The site on this ribonuclease H posed a problem of mixed chemistry. Aromatic and aliphatic side chains lay across its strands, next to loops carrying both acidic and basic residues, so a binder had to cover a greasy surface while accommodating the charges around it. The candidate was a helical minibinder of 67 residues. All structures and binding effects described here were computed, and none was measured.

Target sequence: MPAARRGDTRDAERKPIPCWKFEPQRMYGQDVQPSLIEFPVEDMVFTTHATSISRRYSKLEPNLRSIIIAVDGACSENGMETSRAAIGVYVGKKSDYNASMRLDSSWATNQKAELAAGIYGLDAAREINDYGVDGESLTEVIIKTDSAYMVNGLTQWVDRWEANGYINADGQPVTNHYLFKELAWRIRDLASSRVNVYFWHVRREHNHEADQLARAALAR

Starting binder sequence: PEKTRSEVRRDTLRSFYTVREHLAEVAEREGQAAAEAELARIEATGDPNVAGVVGPLNFFLEFLAQQ

Predicted structure:
């Protein structure tokens, strides 16, 4: 395999991961409850947007090409050989895209289950975009999670990890690097279809539906 | 036959915008407390096209009150 000394710079350049934090409290003011941003209609939850700082309020409306997918991971006996893990994905009431699944793994951790739930959430987003909602593709997907680890990993740390080959300060692979790679690939795949991915960190009490789905799968 | 999911979404959105415009007019004419009372009255009617969007309509009223 000959080395392309000068003509192969396109593959050497690192593109930042195209995802962002979604921070509605900065958009709308302090103490806006997550339930006020969510616009549930049947089997989907759309994102309520303010498209300008308008005093007319006509610009506070649902964006029908922007959906919220809640994800949660659950793990019993965290980090033990006997651990059990499950995920929940909530797209909307009675949605066929909802998922409640055990993970087939030993030595599971809460962090692994949280990242796996994100992967299933992005797979749902891909399917929804491909099928369409009332004949329209998506432009935005908001992944709602109570995992600060997932959100910070994807919006703050992955760019550095991709630049250094996912190696930590000790010269070892970054913990869960394979799951972060799977997430990053899916985020870029959605971006290539012009679907922007956002990550919304919420407290656990605001992630009830995904939590219920994960815990139900864990209990089966 | 039951409504399709698309038809339910269309009817719900139509109701959301109709009620939002109405509440804005009540708030302008009669004040915020009157608009809140009007939403409570509409909710009490049990209209299925409104039931799913009471949350977003409350968001609208809260946003209106902060202006």
């Amino acid at each position: 395999m000959p080395a392309a000394r000068r003509g192969d710079t396109r593959d050497a350049e690192r593109k930042p991961i195209p995802c962002w934090k979604f921070e509605p409290q900065r958009m709308y003011g302090q103490d806006v409850q997550p339930s006020l941003i969510e616009f549930p209609v049947e089997d989907m939850v759309f994102t309520t947007h303010a498209t300008s700082i308008s005093r007319r309020y006509s610009k506070l409306e649902p964006n029908l090409r922007s959906i919220i997918i809640a994800v949660d991971g659950a793990c019993s006996e965290n980090g033990m050989e006997t651990s059990r893990a499950a995920i929940g994905v909530y797209v909307g009431k009675k949605s066929d895209y909802n998922a409640s699944m055990r993970l087939d793994s030993s030595w599971a951790t809460n962090q692994k289950a949280e990242l796996a739930a994100g992967i299933y959430g992005l797979d749902a987003a891909r399917e929804i975009n491909d099928y369409g909602v009332d004949g329209e593709s998506l432009t935005e997907v908001i992944i709602k999670t109570d995992s600060a680890y997932m959100v910070n990993g994807l919006t703050q740390w992955v760019d550095r990890w991709e630049a250094n080959g996912y190696i930590n300060a000790d010269g070892q692979p970054v913990t869960n690097h394979y799951l972060f790679k799977e997430l990053a690939w899916r985020i870029r795949d959605l971006a290539s279809s012009r679907v922007n991915v956002y990550f919304w960190h919420v407290r656990r009490e605001h992630n009830h539906e995904a939590d219920q789905l994960a815990r139900a799968a864990l209990a089966r | 036959p039951e409504k399709t999911r698309s038809e339910v979404r269309r009817d719900t959105l139509r109701s959301f915008y109709t009620v939002r415009e109405h509440l804005a007019e009540v708030a302008e004419r009669e004040g915020q407390a009157a608009a809140e009372a009007e939403l409570a009255r509409i909710e009490a009617t049990g209209d299925p096209n409104v039931a799913g969007v009471v949350g977003p309509l409350n968001f609208f009223l809260e946003f209106l009150a902060q202006q």

In the starting model, binder helix 1 ran from the target's acidic D43 and D134, past F39, to the strand containing L60. Helix 3 covered an adjoining patch that included the target's Y28, L36 and Y57. Each mutant was made from and compared with the baseline, meaning the best design up to that point.

## Mutant 1: L64Y

The L64Y mutant ranked lower than the starting design. The binder's L64, on helix 3, had rested against the target's loop residue Y57, whereas the tyrosine version could not be placed reliably on the target. Two aromatic rings can stack well, but only with suitable spacing and orientation, and the larger, more polar side chain may have lacked room here. Leucine stayed.

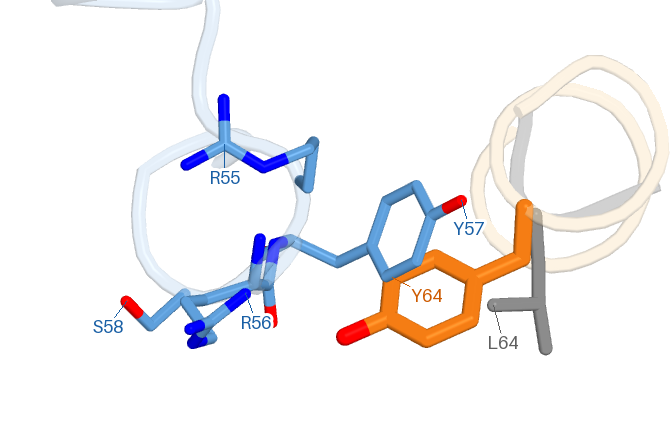
L64Y overlaid on the earlier design's pose near target R55, R56, Y57 and S58, with the old side chain in gray, the new one in orange and target residues in blue. In every panel, a dashed line is a polar contact in that particular model; the description keeps to bonds found in a majority of the models.

## Mutant 2: L13Q

Introducing L13Q in helix 1 made a poorer predicted binder. The leucine had touched the target's F39 and L64, both hydrophobic, and the mutant gave no dependable bound arrangement. Glutamine is similar in size, but its amide needs hydrogen-bond partners, which those side chains could not readily supply. The likely penalty was burial of a polar group, and the substitution was dropped.

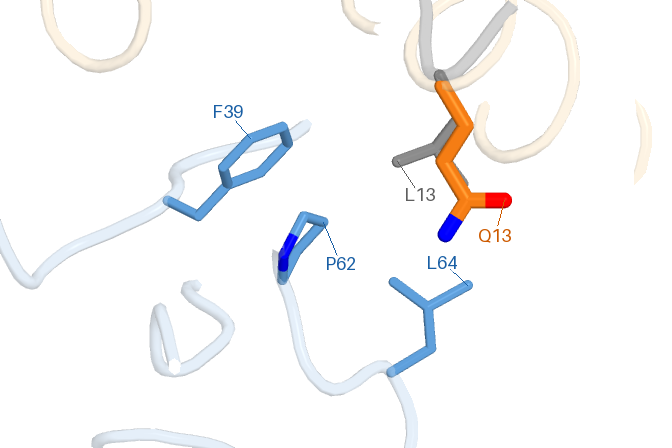
L13Q superimposed on the earlier pose, beside target F39, P62 and L64.

## Mutant 3: F16T

Predicted binding was weaker with F16T. The binder's F16, roughly one helical turn beyond position 13, had laid its ring against the target's F39 and P62. With threonine, the binder's placement became uncertain. A short, partly polar side chain probably could not span those two residues as a broad ring did, so phenylalanine was retained.

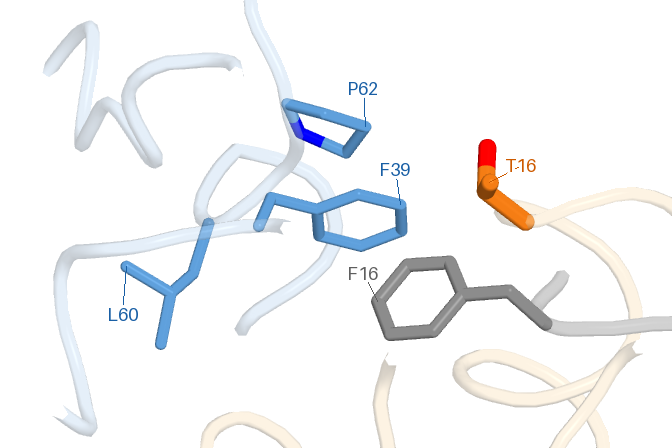
F16T set onto the earlier pose, with target F39, L60 and P62.

## Mutant 4: L13V

L13V scored above the starting design and became the new baseline. Valine kept the leucine's contacts with the target's F39 and L64, while elsewhere the binder's F59 lost touch with the target's T48. Those contacts did not explain the gain, although a more compact side chain might have let helix 1 sit more comfortably. Together with L13Q, the result suggested that position 13 needed nonpolar character more than it needed leucine's reach.

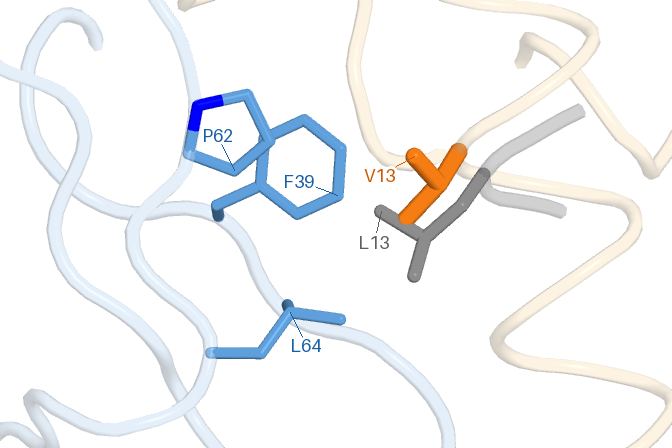
L13V beside target F39, P62 and L64.

## Mutant 5: R20Y

On the V13 baseline, R20Y ranked far lower. The arginine, on helix 1, had formed a hydrogen bond to the backbone of the target's L60. Tyrosine was modelled with hydrogen bonds to the target's backbone at S58, K59 and L60, and it also leaned on K59. Meanwhile, the binder's Y17 lost its contact with the target's E61.

The rigid ring may have disturbed its neighbors, but the contacts did not account for so large a fall. A richer set of modelled interactions was no guarantee of a better design, and R20 stayed.

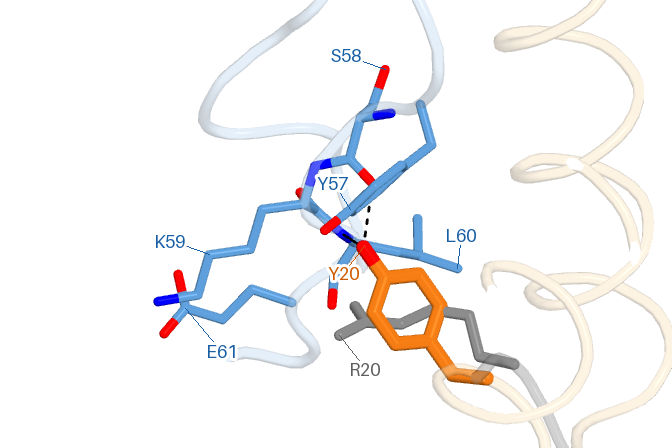
R20Y alongside the target stretch from Y57 to E61.

## Mutant 6: F59D

F59D produced a much poorer predicted binder and was discarded. From helix 3, the phenylalanine had nestled among the target's Y28, V32, L36 and L60. No trustworthy complex emerged with aspartate. The substitution presumably cost twice, by removing a large nonpolar surface and by pointing a carboxylate, which is expensive to strip of water, into a hydrophobic patch.

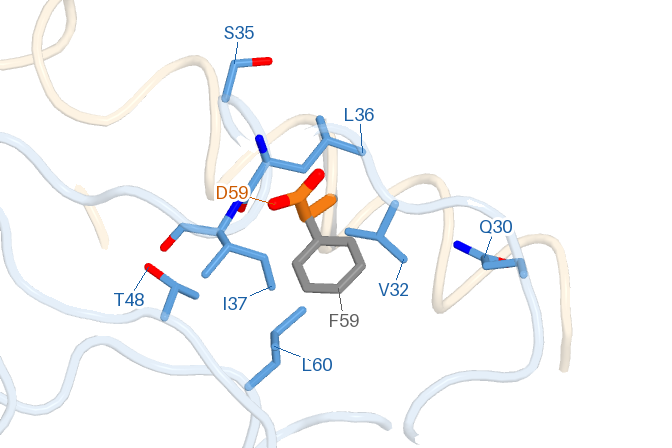
F59D overlaid on the earlier pose, among target V32, L36, I37, T48 and L60.

## Mutant 7: F16L

With F16L, the design scored far below the baseline. The original ring had contacted the target's F39 and P62, and the leucine mutant had no well-defined position on the target. Since leucine is also hydrophobic, greasiness alone seemed insufficient here. Both this result and F16T fitted a need for a large, flat aromatic face, which suits packing against phenylalanine and proline rings. F16 was kept.

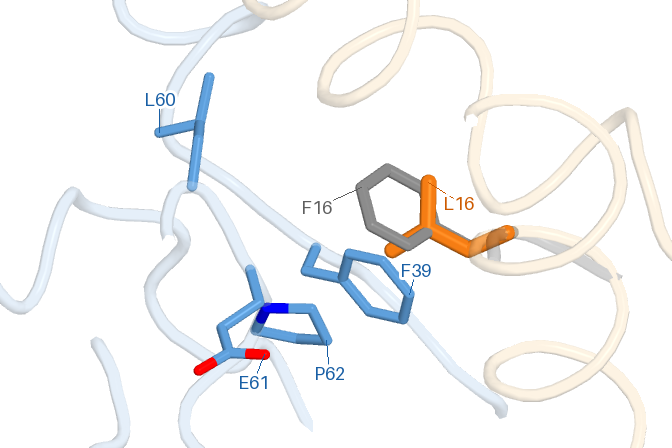
F16L placed on the earlier pose, near target F39, L60, E61 and P62.

## Mutant 8: F16V and F59Y

Combining F16V with F59Y made predicted binding much weaker. The binder's F16 had covered the target's F39 and P62, and its F59 had met the target's Y28, V32, L36 and L60. The double mutant could not be positioned with any certainty. Valine removed the ring at one site, while tyrosine added a hydroxyl to largely nonpolar surroundings at the other. Either could have hurt, and their effects could not be separated. Neither was carried forward.

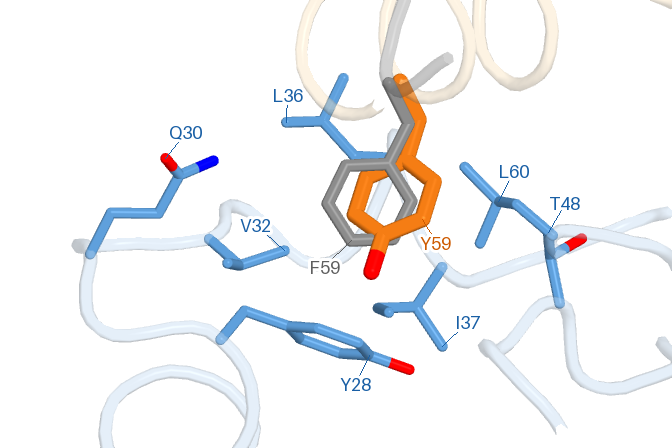
F59Y superimposed on the earlier pose, with target Y28, V32, L36, I37 and L60.

## Mutant 9: G52M and F63M

The pair G52M and F63M ranked about level with the baseline, which remained unchanged. In a binder loop, G52 had only grazed the target's P40, and methionine there settled against P40 and V41. On helix 3, F63 had pressed against the target's Y28 and L60, whereas M63 merely brushed Y28, Q30 and L60. Added packing at one position may have offset looser packing at the other, or both substitutions may have mattered little.

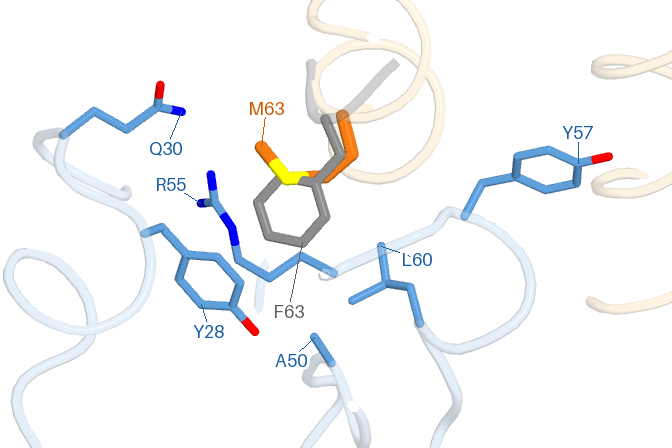
F63M near target Y28, Q30, Y57 and L60.

## Mutant 10: R9K and R20H

The mutant carrying R9K and R20H scored far below the baseline. On helix 1, R9 had made salt bridges with the target's D43 and D134 and had lain against V41, F46 and D134. The binder's R20 had supplied the hydrogen bond to the target's L60 backbone. The mutant yielded no reliable binding mode.

Lysine keeps the charge but lacks the broad guanidinium group that can engage two carboxylates, and histidine may have been poorly shaped to reach the backbone. Neither substitution could be blamed alone, and both were dropped.

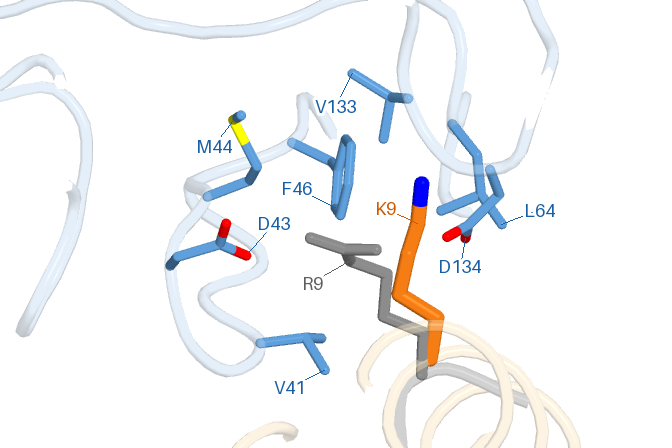
R9K set onto the earlier pose, among target V41, D43, F46 and D134.

## Mutant 11: P56F

P56F was a far poorer predicted binder. The proline, in helix 3, had sat against the target's F39, and the phenylalanine version found no convincing placement. A bulky ring may have crowded a close approach between the proteins. Proline also restricts the backbone, so its removal could have altered the binder's local shape. The baseline kept P56.

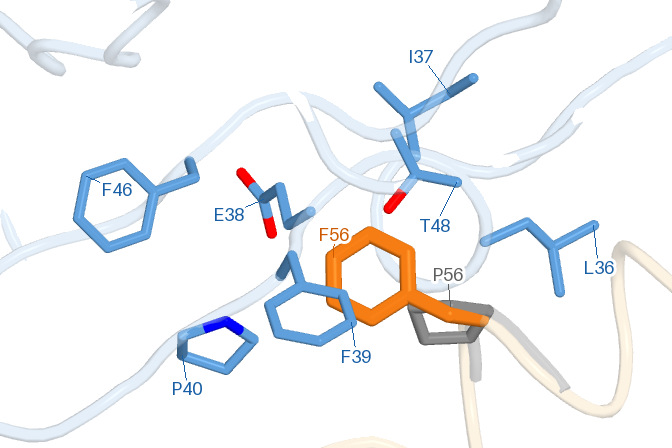
P56F overlaid on the earlier pose, near target L36, F39, F46 and T48.

## Mutant 12: F63L

Predicted binding was much stronger with F63L, which joined L13V in the baseline. Leucine touched the same target residues as phenylalanine had, Y28 and L60. New contacts appeared on helix 1, where the binder's S6 met the target's D134 and its V13 reached the target's P62.

These distant gains suggested that a compact, branched side chain let the whole binder settle better. Methionine had made only glancing contact from this position, albeit alongside G52M, so shape probably mattered as well as size.

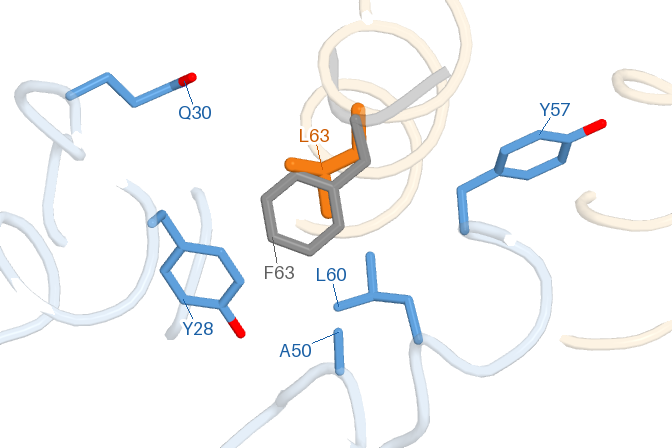
F63L with target Y28, Q30, A50, Y57 and L60.

## Mutant 13: S6Y

S6Y ranked far lower than the updated baseline. The serine, early in helix 1, had fitted against the target's loop residue D134, and with tyrosine the bound arrangement was no longer clear. There was probably too little space for a ring, which might also have disrupted the nearby salt bridge between that aspartate and the binder's R9. Serine stayed.

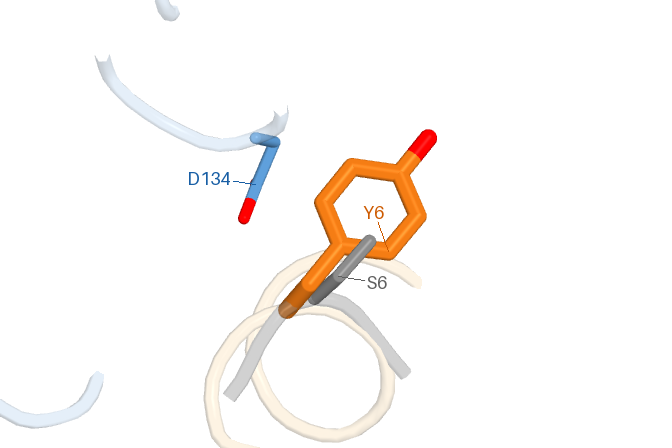
S6Y placed on the earlier pose, next to target D134.

## Mutant 14: R20Q and E62I

Together, R20Q and E62I gave a better predicted binder, and both entered the baseline. Q20 preserved the hydrogen bond to the target's L60 backbone and added packing against that residue. On helix 3, E62 had hydrogen-bonded to the target's Q30, whereas I62 only skimmed Q30 and L36.

Elsewhere, the binder's Y17 gained contact with the target's P62, and its F60 with the target's L60. The binder's P56 and L63 parted from the target's F39 and L60, respectively. Glutamine's shorter, flexible side chain may have offered the backbone hydrogen bond with a closer fit, but neither substitution was tested alone, so the gain belonged to the pair.

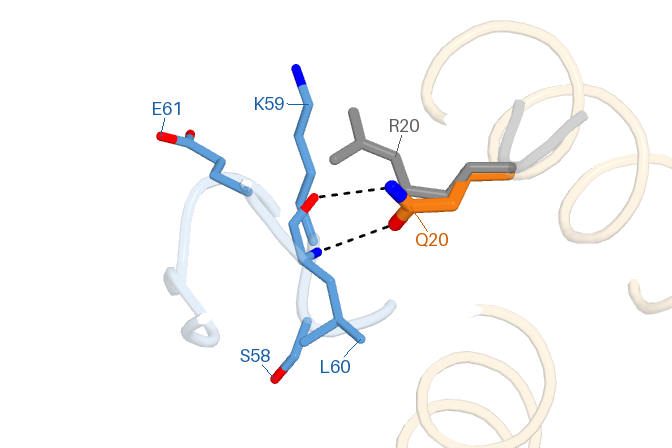
R20Q beside target S58, K59, L60 and E61.

## Mutant 15: Y17A

Y17A left predicted binding essentially unchanged and was not adopted. The tyrosine, on helix 1, had lain across the target's K59, E61 and P62. Alanine made no persistent target contact, while the binder's L63 regained its contact with the target's L60. Either that adjustment compensated or the tyrosine had contributed little, as can happen when a ring rests partly on flexible, charged side chains.

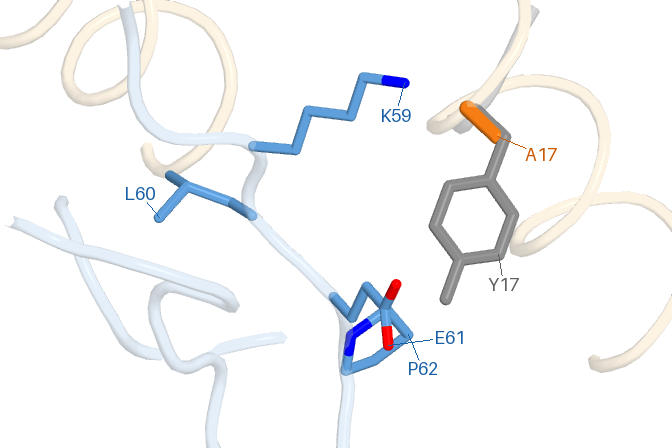
Y17A near target K59, L60, E61 and P62.

## The resulting design and the target's preferences

The best design overall was mutant 14, which carried L13V, R20Q, E62I and F63L and ranked far higher than the start.

Final binder sequence: PEKTRSEVRRDTVRSFYTVQEHLAEVAEREGQAAAEAELARIEATGDPNVAGVVGPLNFFLILLAQQ

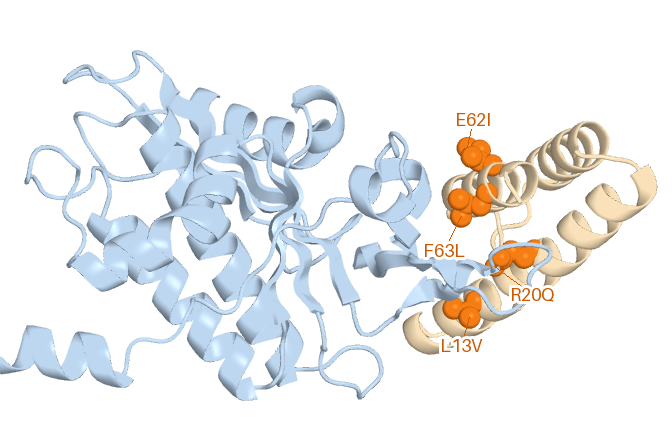
The whole final complex, with the target in pale blue, the binder in pale orange and side chains that differ from the start as orange spheres.

The predictions favored a closely fitted hydrophobic center. On helix 1, that meant a compact nonpolar residue at position 13 and phenylalanine at 16, both facing the target's F39 and P62. On helix 3, it meant proline at 56, phenylalanine at 59 in the patch formed by the target's Y28, V32, L36, I37 and L60, and leucines at 63 and 64, against the target's Y28 and Y57 respectively.

Around that center, the favored design kept a small serine at binder position 6 and an arginine at 9 bridging the target's D43 and D134, with glutamine at 20 bonded to the target's L60 backbone. The comparisons supporting R9, Q20 and I62 came only from paired substitutions, so those preferences were less certain. The binder's Y17 appeared dispensable despite its contacts.

The predictions argued against polar or charged replacements in the hydrophobic center, against losing the ring at binder position 16, and against bulky aromatics at 6, 20, 56 or 64. At positions 13 and 63, they favored a smaller nonpolar side chain that still reached the target.